Engineer: The nanobody covers a helical stretch and neighbouring loops, a surface rich in charged side chains, on a putative NAD(P)H nitroreductase from Rhodospirillaceae.

Target: MTTLVERLQRRESTSAKHLTDPGPTDDELAEVLRAAVAVPEHGAIRPWRFLVLREPGQRRLSEVFVADLLSQNPDAPEEEIAKRREGPVRAPLLLVVAASPRVHPKVPEVEQVVSAGLCAYVIQACFHDMGYGAVWVTGKPAYSDRVKAALGLEPADHIVGFVHVGTRGPEAGARPKTRPDPDGFVTEWTGADG

Starting nanobody: EVQLLESGGGEVQPGGSLRLSCAASGFTISRYVMSWYRQAPGKQREWVSTIMIRGRTRYAESVKGRFTISRDNAKNTLYLQMSSLRAEDTAVYYCAKDPFWYDDDEDTLDATEYWGQGTLVTVKP

Co-folded model of the target and the binder:
């Protein structure tokens, strides 16, 4: 029986090029989202927002991404425009994970954004454990007021990421992943009086 | 061994049609993003069309509505159906296993680019 620790050590991203049909069912997605909203958060703020995009919504977001690109670079090459248009439609399911923070007397904004980030991780981990593949990306569209407005978000909201989900294709995981050694990131702190 | 072998080029009158083929061996084309590019004399190679793993197609604006990219997975062959050809379509056309279209994530490390030798299309003035 595989432990939770072992399953989390095995979790990995699956490149969007290796994500194919079918995507998760509505019931599977609902189950994963129930897990996502169980992450720790402070003050019952519940700062996370989820947008579920499939074919019609994904195509509409593609045109928003292109408009955003052209607003920043009107002379973008056609191939770059086409690649940007492809971004939201790479996998059969796209989840936009966002944080909608509130001014709170005891809970700083950064903690609220972290809680939404935990949701994105849980979503990836759950779909991986179910046998799907997922990847969490950001890029320039995640920081665009134009993209936020189109998604019904305010400028003060944060797009934490775009999570693509699909069935892992035959070439997924063909190369072993190397994990960093945690020892290079760990210090035992014993105080400053030595 | 990966090979891409284009065929179907030739001379054609303006307004005519051609179908280019690209027979692939050494890999399964349906598992990768495949593209057509072209290079006219004295010009840079330019993107023409791309078919994604899930089957979505994209086209350069200059060929949209006139060219159709497709594939036959059973024959492991990529096609470019060209119609309403113009003099400016004269070029060597290349089939490619095209990593440009992958995300910037780390899994694109297995994105070896392969090209065919090209097939010449000449549209008479």
């Amino acid at each position: 029986m595989t432990t939770l620790v072992e399953r989390l050590q095995r979790r990995e991203s699956t490149s969007a090029k290796h994500l194919t049909d079918p995507g998760p069912t509505d019931d599977e997605l609902a189950e994963v989202l129930r897990a996502a909203v169980a992450v720790p958060e402070h003050g019952a703020i519940r700062p996370w927002r989820f947008l579920v995009l499939r074919e019609p919504g994904q195509r509409r977001l593609s045109e928003v991404f292109v408009a955003d690109l052209l607003s920043q670079n009107p002379d973008a090459p056609e191939e770059e425009i086409a690649k940007r248009r492809e971004g939201p439609v790479r996998a059969p399911l796209l989840l936009v994970v966002a944080a909608s923070p509130r001014v709170h007397p005891k809970v700083p904004e950064v903690e609220q954004v972290v809680s939404a980030g935990l949701c994105a991780y849980v979503i990836q981990a759950c779909f991986h454990d179910m046998g799907y593949g997922a990847v969490w990306v950001t890029g320039k569209p995640a920081y665009s007021d134009r993209v936020k407005a189109a998604l019904g978000l305010e400028p003060a909201d944060h797009i934490v990421g775009f999570v693509h989900v699909g069935t892992r294709g035959p070439e997924a995981g063909a190369r072993p992943k190397t994990r960093p050694d945690p020892d290079g990131f760990v210090t035992e702190w014993t105080g400053a009086d030595g | 061994e990966v090979q891409l072998l284009e065929s179907g080029g030739g001379e054609v009158q303006p307004g005519g049609s051609l179908r280019l083929s690209c027979a692939a061996s050494g890999f399964t084309i349906s598992r990768y993003v495949m593209s057509w590019y072209r290079q006219a004399p004295g010009k840079q190679r330019e993107w023409v069309s791309t078919i994604m793993i899930r089957g979505r197609t994209r086209y350069a604006e200059s060929v949209k509505g006139r060219f159709t990219i497709s594939r036959d997975n059973a024959k492991n062959t990529l096609y470019l159906q060209m119609s309403s050809l113009r003099a400016e379509d004269t070029a060597v056309y290349y089939c490619a296993k095209d990593p440009f279209w992958y995300d910037d994530d780390e899994d694109t490390l297995d994105a070896t680019e392969y090209w065919g030798q090209g097939t010449l299309v000449t549209v008479k003035p």

Analyst: Every structure and outcome here reflects a prediction of the interface, with no laboratory measurement behind it. Numbering runs sequentially along each chain, not by an antibody scheme. Each trial modifies the incumbent, the best design so far, and is compared with it.

Engineer: How does W101Q, in CDR3, fare?

Analyst: It is inferior by the score. Neither it nor the start has a reliable placement on the target, so contacts cannot explain why.

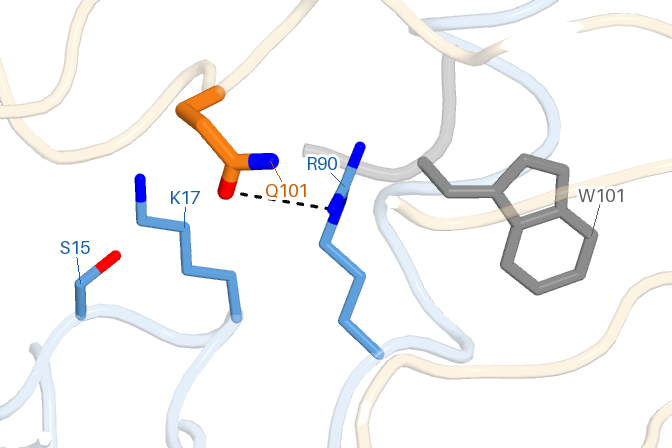
W101Q near target S15, K17 and R90, with the old binder overlaid on the new pose, the old side chain gray, the new orange and target residues blue. These views use one predicted model apiece and draw its polar contacts as dashes; the text follows the consensus of the predictions, so the two can differ.

Engineer: And R58G, in CDR2?

Analyst: It is predicted to bind worse. Glycine removes the side chain and loosens the backbone, but the pose remains too uncertain to interpret.

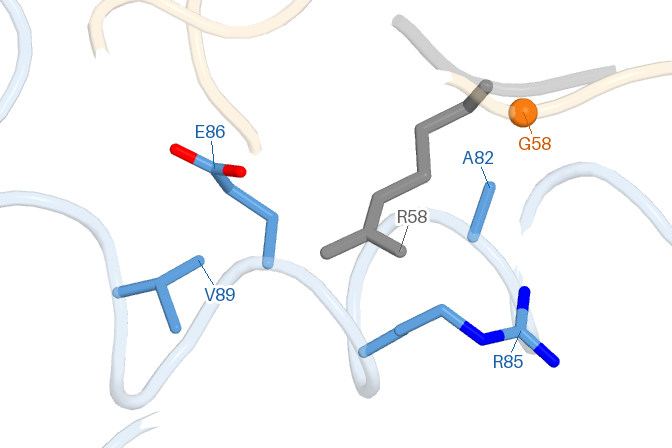
R58G beside target A82, R85, E86 and V89.

Engineer: What about I53D+Y102E+T108Y+D110W, across CDR2 and CDR3?

Analyst: By the score, it is inferior. There is still no dependable pose, and no substitution can be singled out.

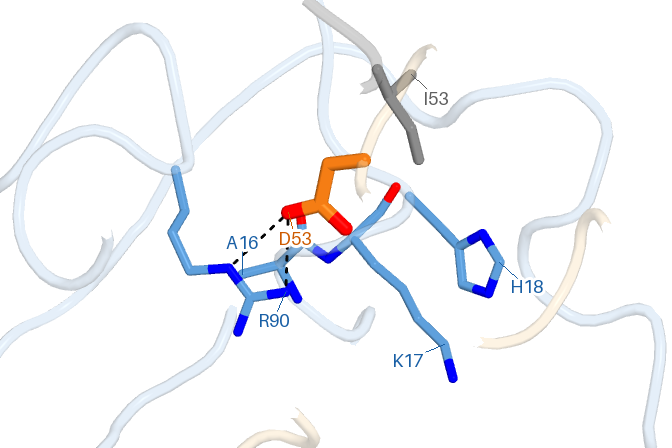
I53D with target A16, K17, H18 and R90.

Engineer: What does R58W do?

Analyst: It is predicted to bind far better and becomes the incumbent. The nanobody now has a defined pose, with W58 lying against A82, R85 and E86 of the target helix and hydrogen bonding to E86. A broad ring with a hydrogen bond donor plausibly suits this surface better than flexible arginine or bare glycine.

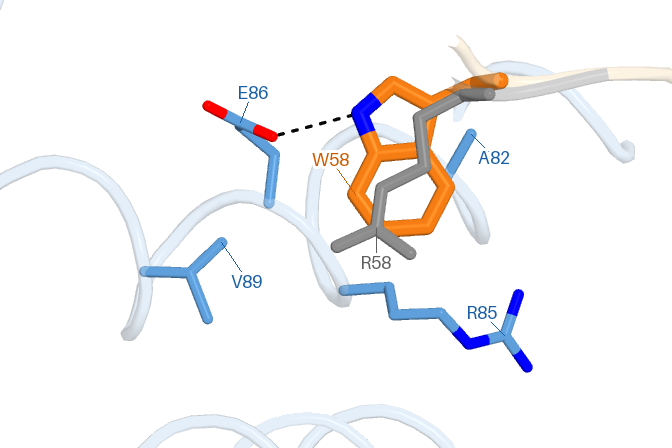
R58W beside target A82, R85, E86 and V89.

Engineer: And W101G?

Analyst: That is inferior by the score. W101 rests against target A82, K83 and E86, its backbone hydrogen bonding to R90, whereas glycine only grazes K83. Binder Y102 and D104 also lose contacts, and new CDR1 contacts with target P170 and E171 apparently do not compensate.

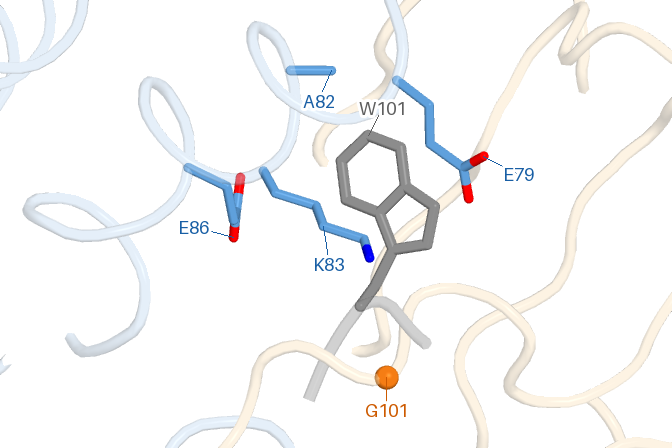
W101G with target E79, A82, K83 and E86.

Engineer: How about W58M+F100L+Y102A+D104I?

Analyst: Predicted binding is far worse, and the pose becomes uncertain. Besides W58, this replaces three CDR3 residues that touch the target: F100 at K83, Y102 at A16 and K17, and D104 around S15. Their separate effects are unresolved.

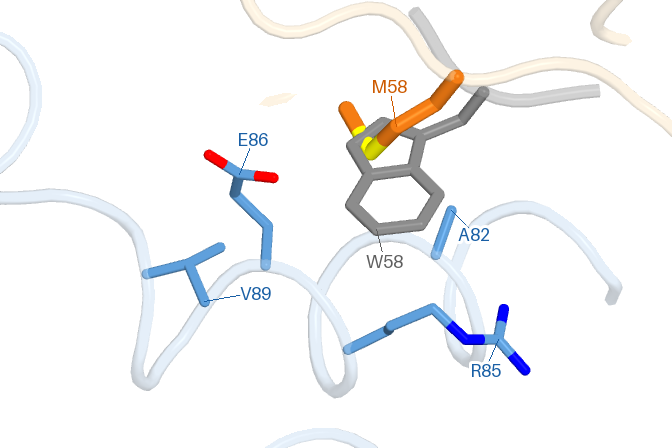
W58M beside target A82, R85, E86 and V89.

Engineer: What happens with D105T, in CDR3?

Analyst: It is predicted to bind worse. Aspartate forms a salt bridge with target K17, while neutral threonine makes no lasting contact. Binder D107 switches its salt bridge from target R175 to K17, suggesting that this lysine favors an acidic partner.

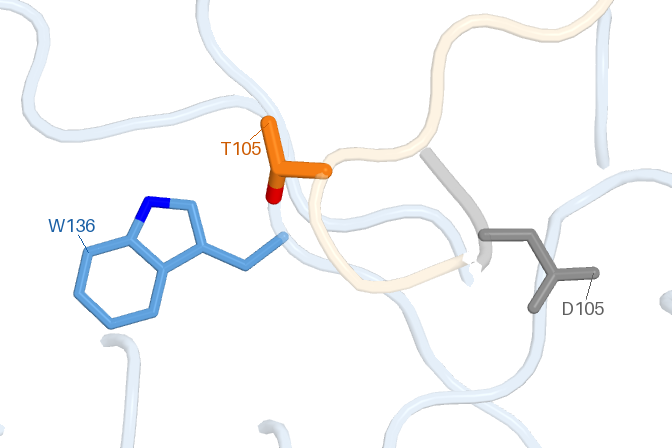
D105T near target W136, with the old binder overlaid on the new pose.

Engineer: And R31N, in CDR1?

Analyst: It is about level by the score, so the incumbent stays. A salt bridge to target E171 dwindles to a glancing contact, suggesting that this bridge contributes little.

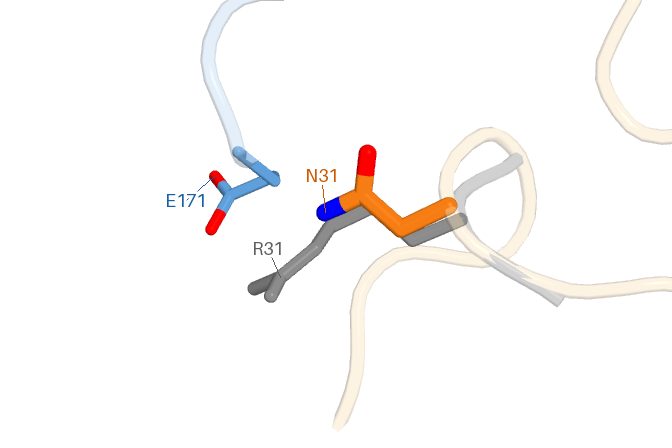
R31N beside target E171.

Engineer: What about D104Y?

Analyst: It is far inferior by the score. D104 fits against target S15 and V135, hydrogen bonding to S15 and the A16 backbone. Tyrosine keeps none of this, and binder W101 loses its bond to target R90. The site probably prefers a small hydrogen bond acceptor to a bulky ring.

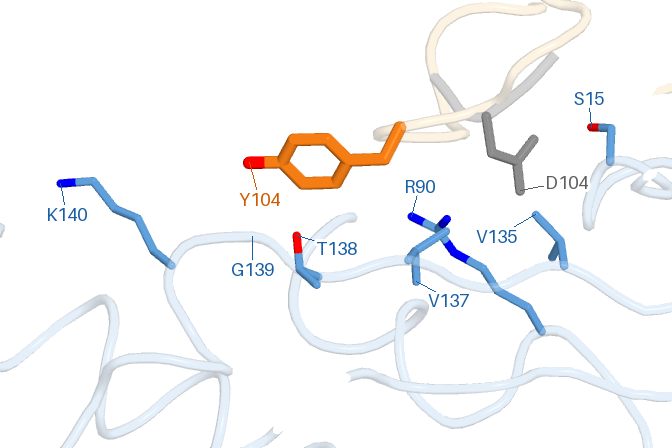
D104Y with target S15, R90, V135, V137 and nearby residues.

Engineer: How does R31D+W58H+W101G+T108E compare?

Analyst: It is predicted to bind far worse, with no trustworthy pose. Losing both tryptophans from the target helix is a plausible cause, though the substitutions cannot be separated here.

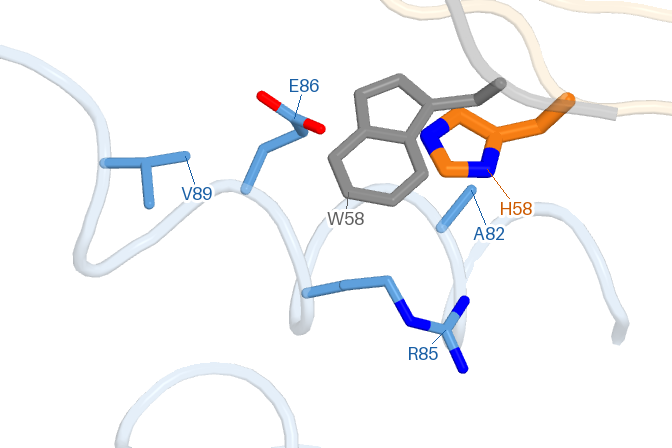
W58H beside target A82, R85, E86 and V89.

Engineer: And T108D, in CDR3?

Analyst: Superior by the score, it is carried forward alongside R58W. Threonine has no persistent contact, whereas aspartate forms a salt bridge with target K17. Another negative charge near that lysine likely explains the gain.

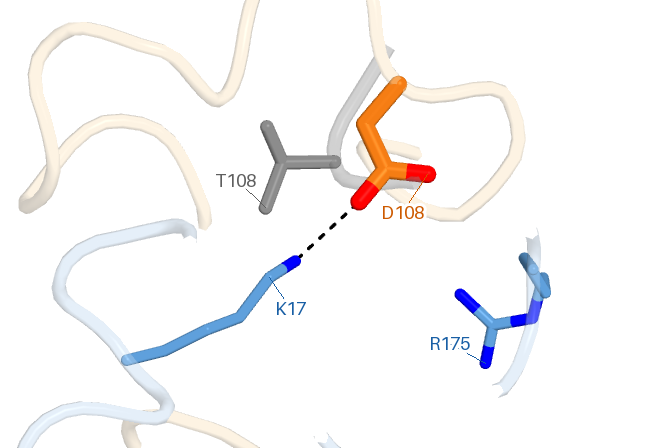
T108D with target K17 and R175.

Engineer: What does D108W do?

Analyst: Predicted binding is worse. The bridge to target K17 disappears and tryptophan finds no stable partner, although binder D107 gains contact with target R175. Charge seems more useful here than bulk.

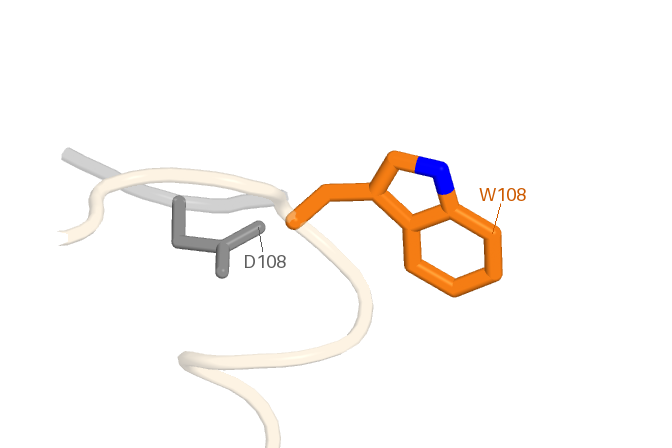
D108W, with the old binder overlaid on the new pose and no target residue close enough to draw.

Engineer: What about Y32L+R54Q+F100L+D105T, spanning all three CDRs?

Analyst: By the score it is far inferior, and its placement is unreliable. It removes the charges behind two salt bridges, binder R54 to target D21 and binder D105 to target K17. That may contribute, but two aromatic rings go as well.

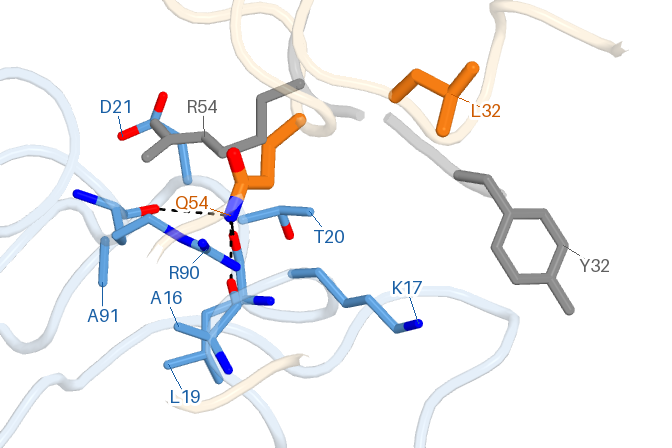
R54Q and Y32L with target residues including K17, T20, D21 and R90.

Engineer: How does W101Q fare on this incumbent?

Analyst: Predicted binding is about unchanged, and it is not kept. Tryptophan's contacts with target E79, A82, K83 and E86 give way to a backbone hydrogen bond to K83. The pose shifts, adding CDR1 contacts with target P170 and E171 but breaking binder D103's salt bridge to target R90. Since W101Q is unfavorable in the starting design, its effect appears to depend on context.

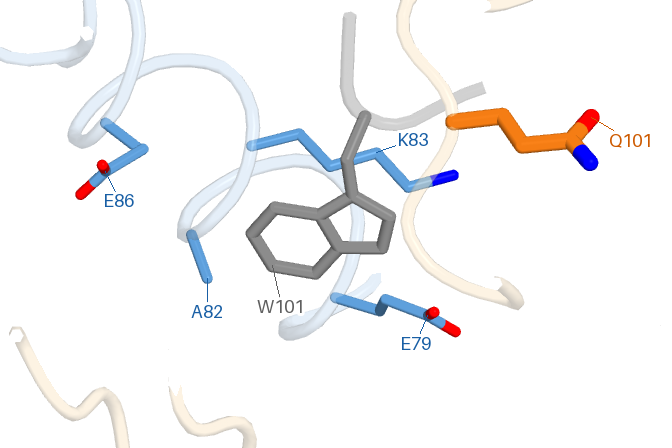
W101Q with target E79, A82, K83 and E86.

Engineer: And R31N+R56T+W58H+W101G?

Analyst: It is far inferior by the score, without a credible pose. Both tryptophans on the target helix go, as does the CDR2 arginine, R56, that pairs with target E86. Blame cannot be assigned individually.

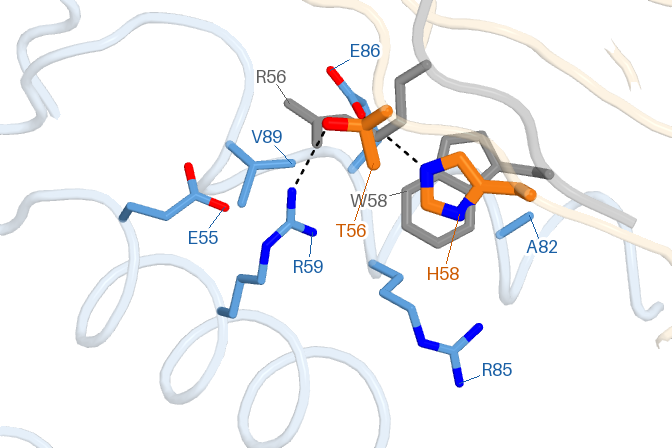
W58H and R56T with target residues including E55, A82, R85, E86 and V89.

Engineer: How about R31N+I53V+W101Q+Y102F?

Analyst: It is predicted to bind far better and becomes the incumbent. The pose shifts. Where Y102 touches target A16 and K17, F102 meets K17, K83, E86 and R90, perhaps because a ring without a hydroxyl sits more easily among their aliphatic stems. N31 replaces the salt bridge to target E171 with a hydrogen bond and reaches P170. V53 only brushes target K17, H18 and T20, while Q101 trades helix packing for a backbone bond to target K83. Neither R31N nor W101Q helps alone, and I53V and Y102F are never isolated, so the credit belongs to the combination.

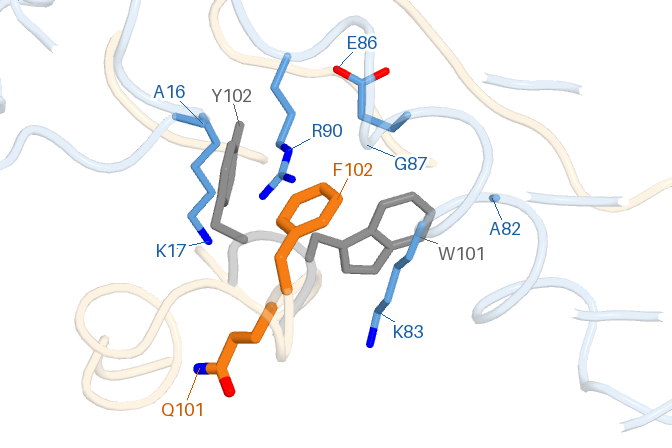
Y102F and W101Q with target residues including K17, K83, E86 and R90.

Engineer: Which design ranks highest overall?

Analyst: This one, R31N+I53V+R58W+W101Q+Y102F+T108D, is far superior to the start by the score and has a confidently predicted interface.

Final nanobody: EVQLLESGGGEVQPGGSLRLSCAASGFTISNYVMSWYRQAPGKQREWVSTIMVRGRTWYAESVKGRFTISRDNAKNTLYLQMSSLRAEDTAVYYCAKDPFQFDDDEDDLDATEYWGQGTLVTVKP

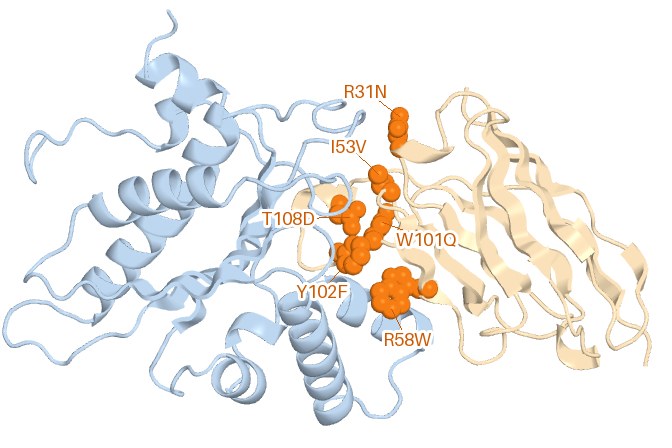
The whole final complex, with the target pale blue, the binder pale orange and side chains that differ from the start as orange spheres.

Engineer: What does this target want from a binder?

Analyst: The predictions favor tryptophan at binder position 58, against target A82, R85 and E86, and small acidic side chains in CDR3. In the final model, binder D108 pairs with target K17, D104 pairs with target R90, and D105 hydrogen bonds to target S15 and A16.

Less directly supported are the binder's F100 and F102 rings along the helix, and its R54 and R56 facing target D21, E55 and E86. Binder positions 31 and 101 can accept amide side chains, the latter depending on context. The predictions argue against glycine at 58 or 101, threonine at 105, and bulky aromatics at 104 or 108.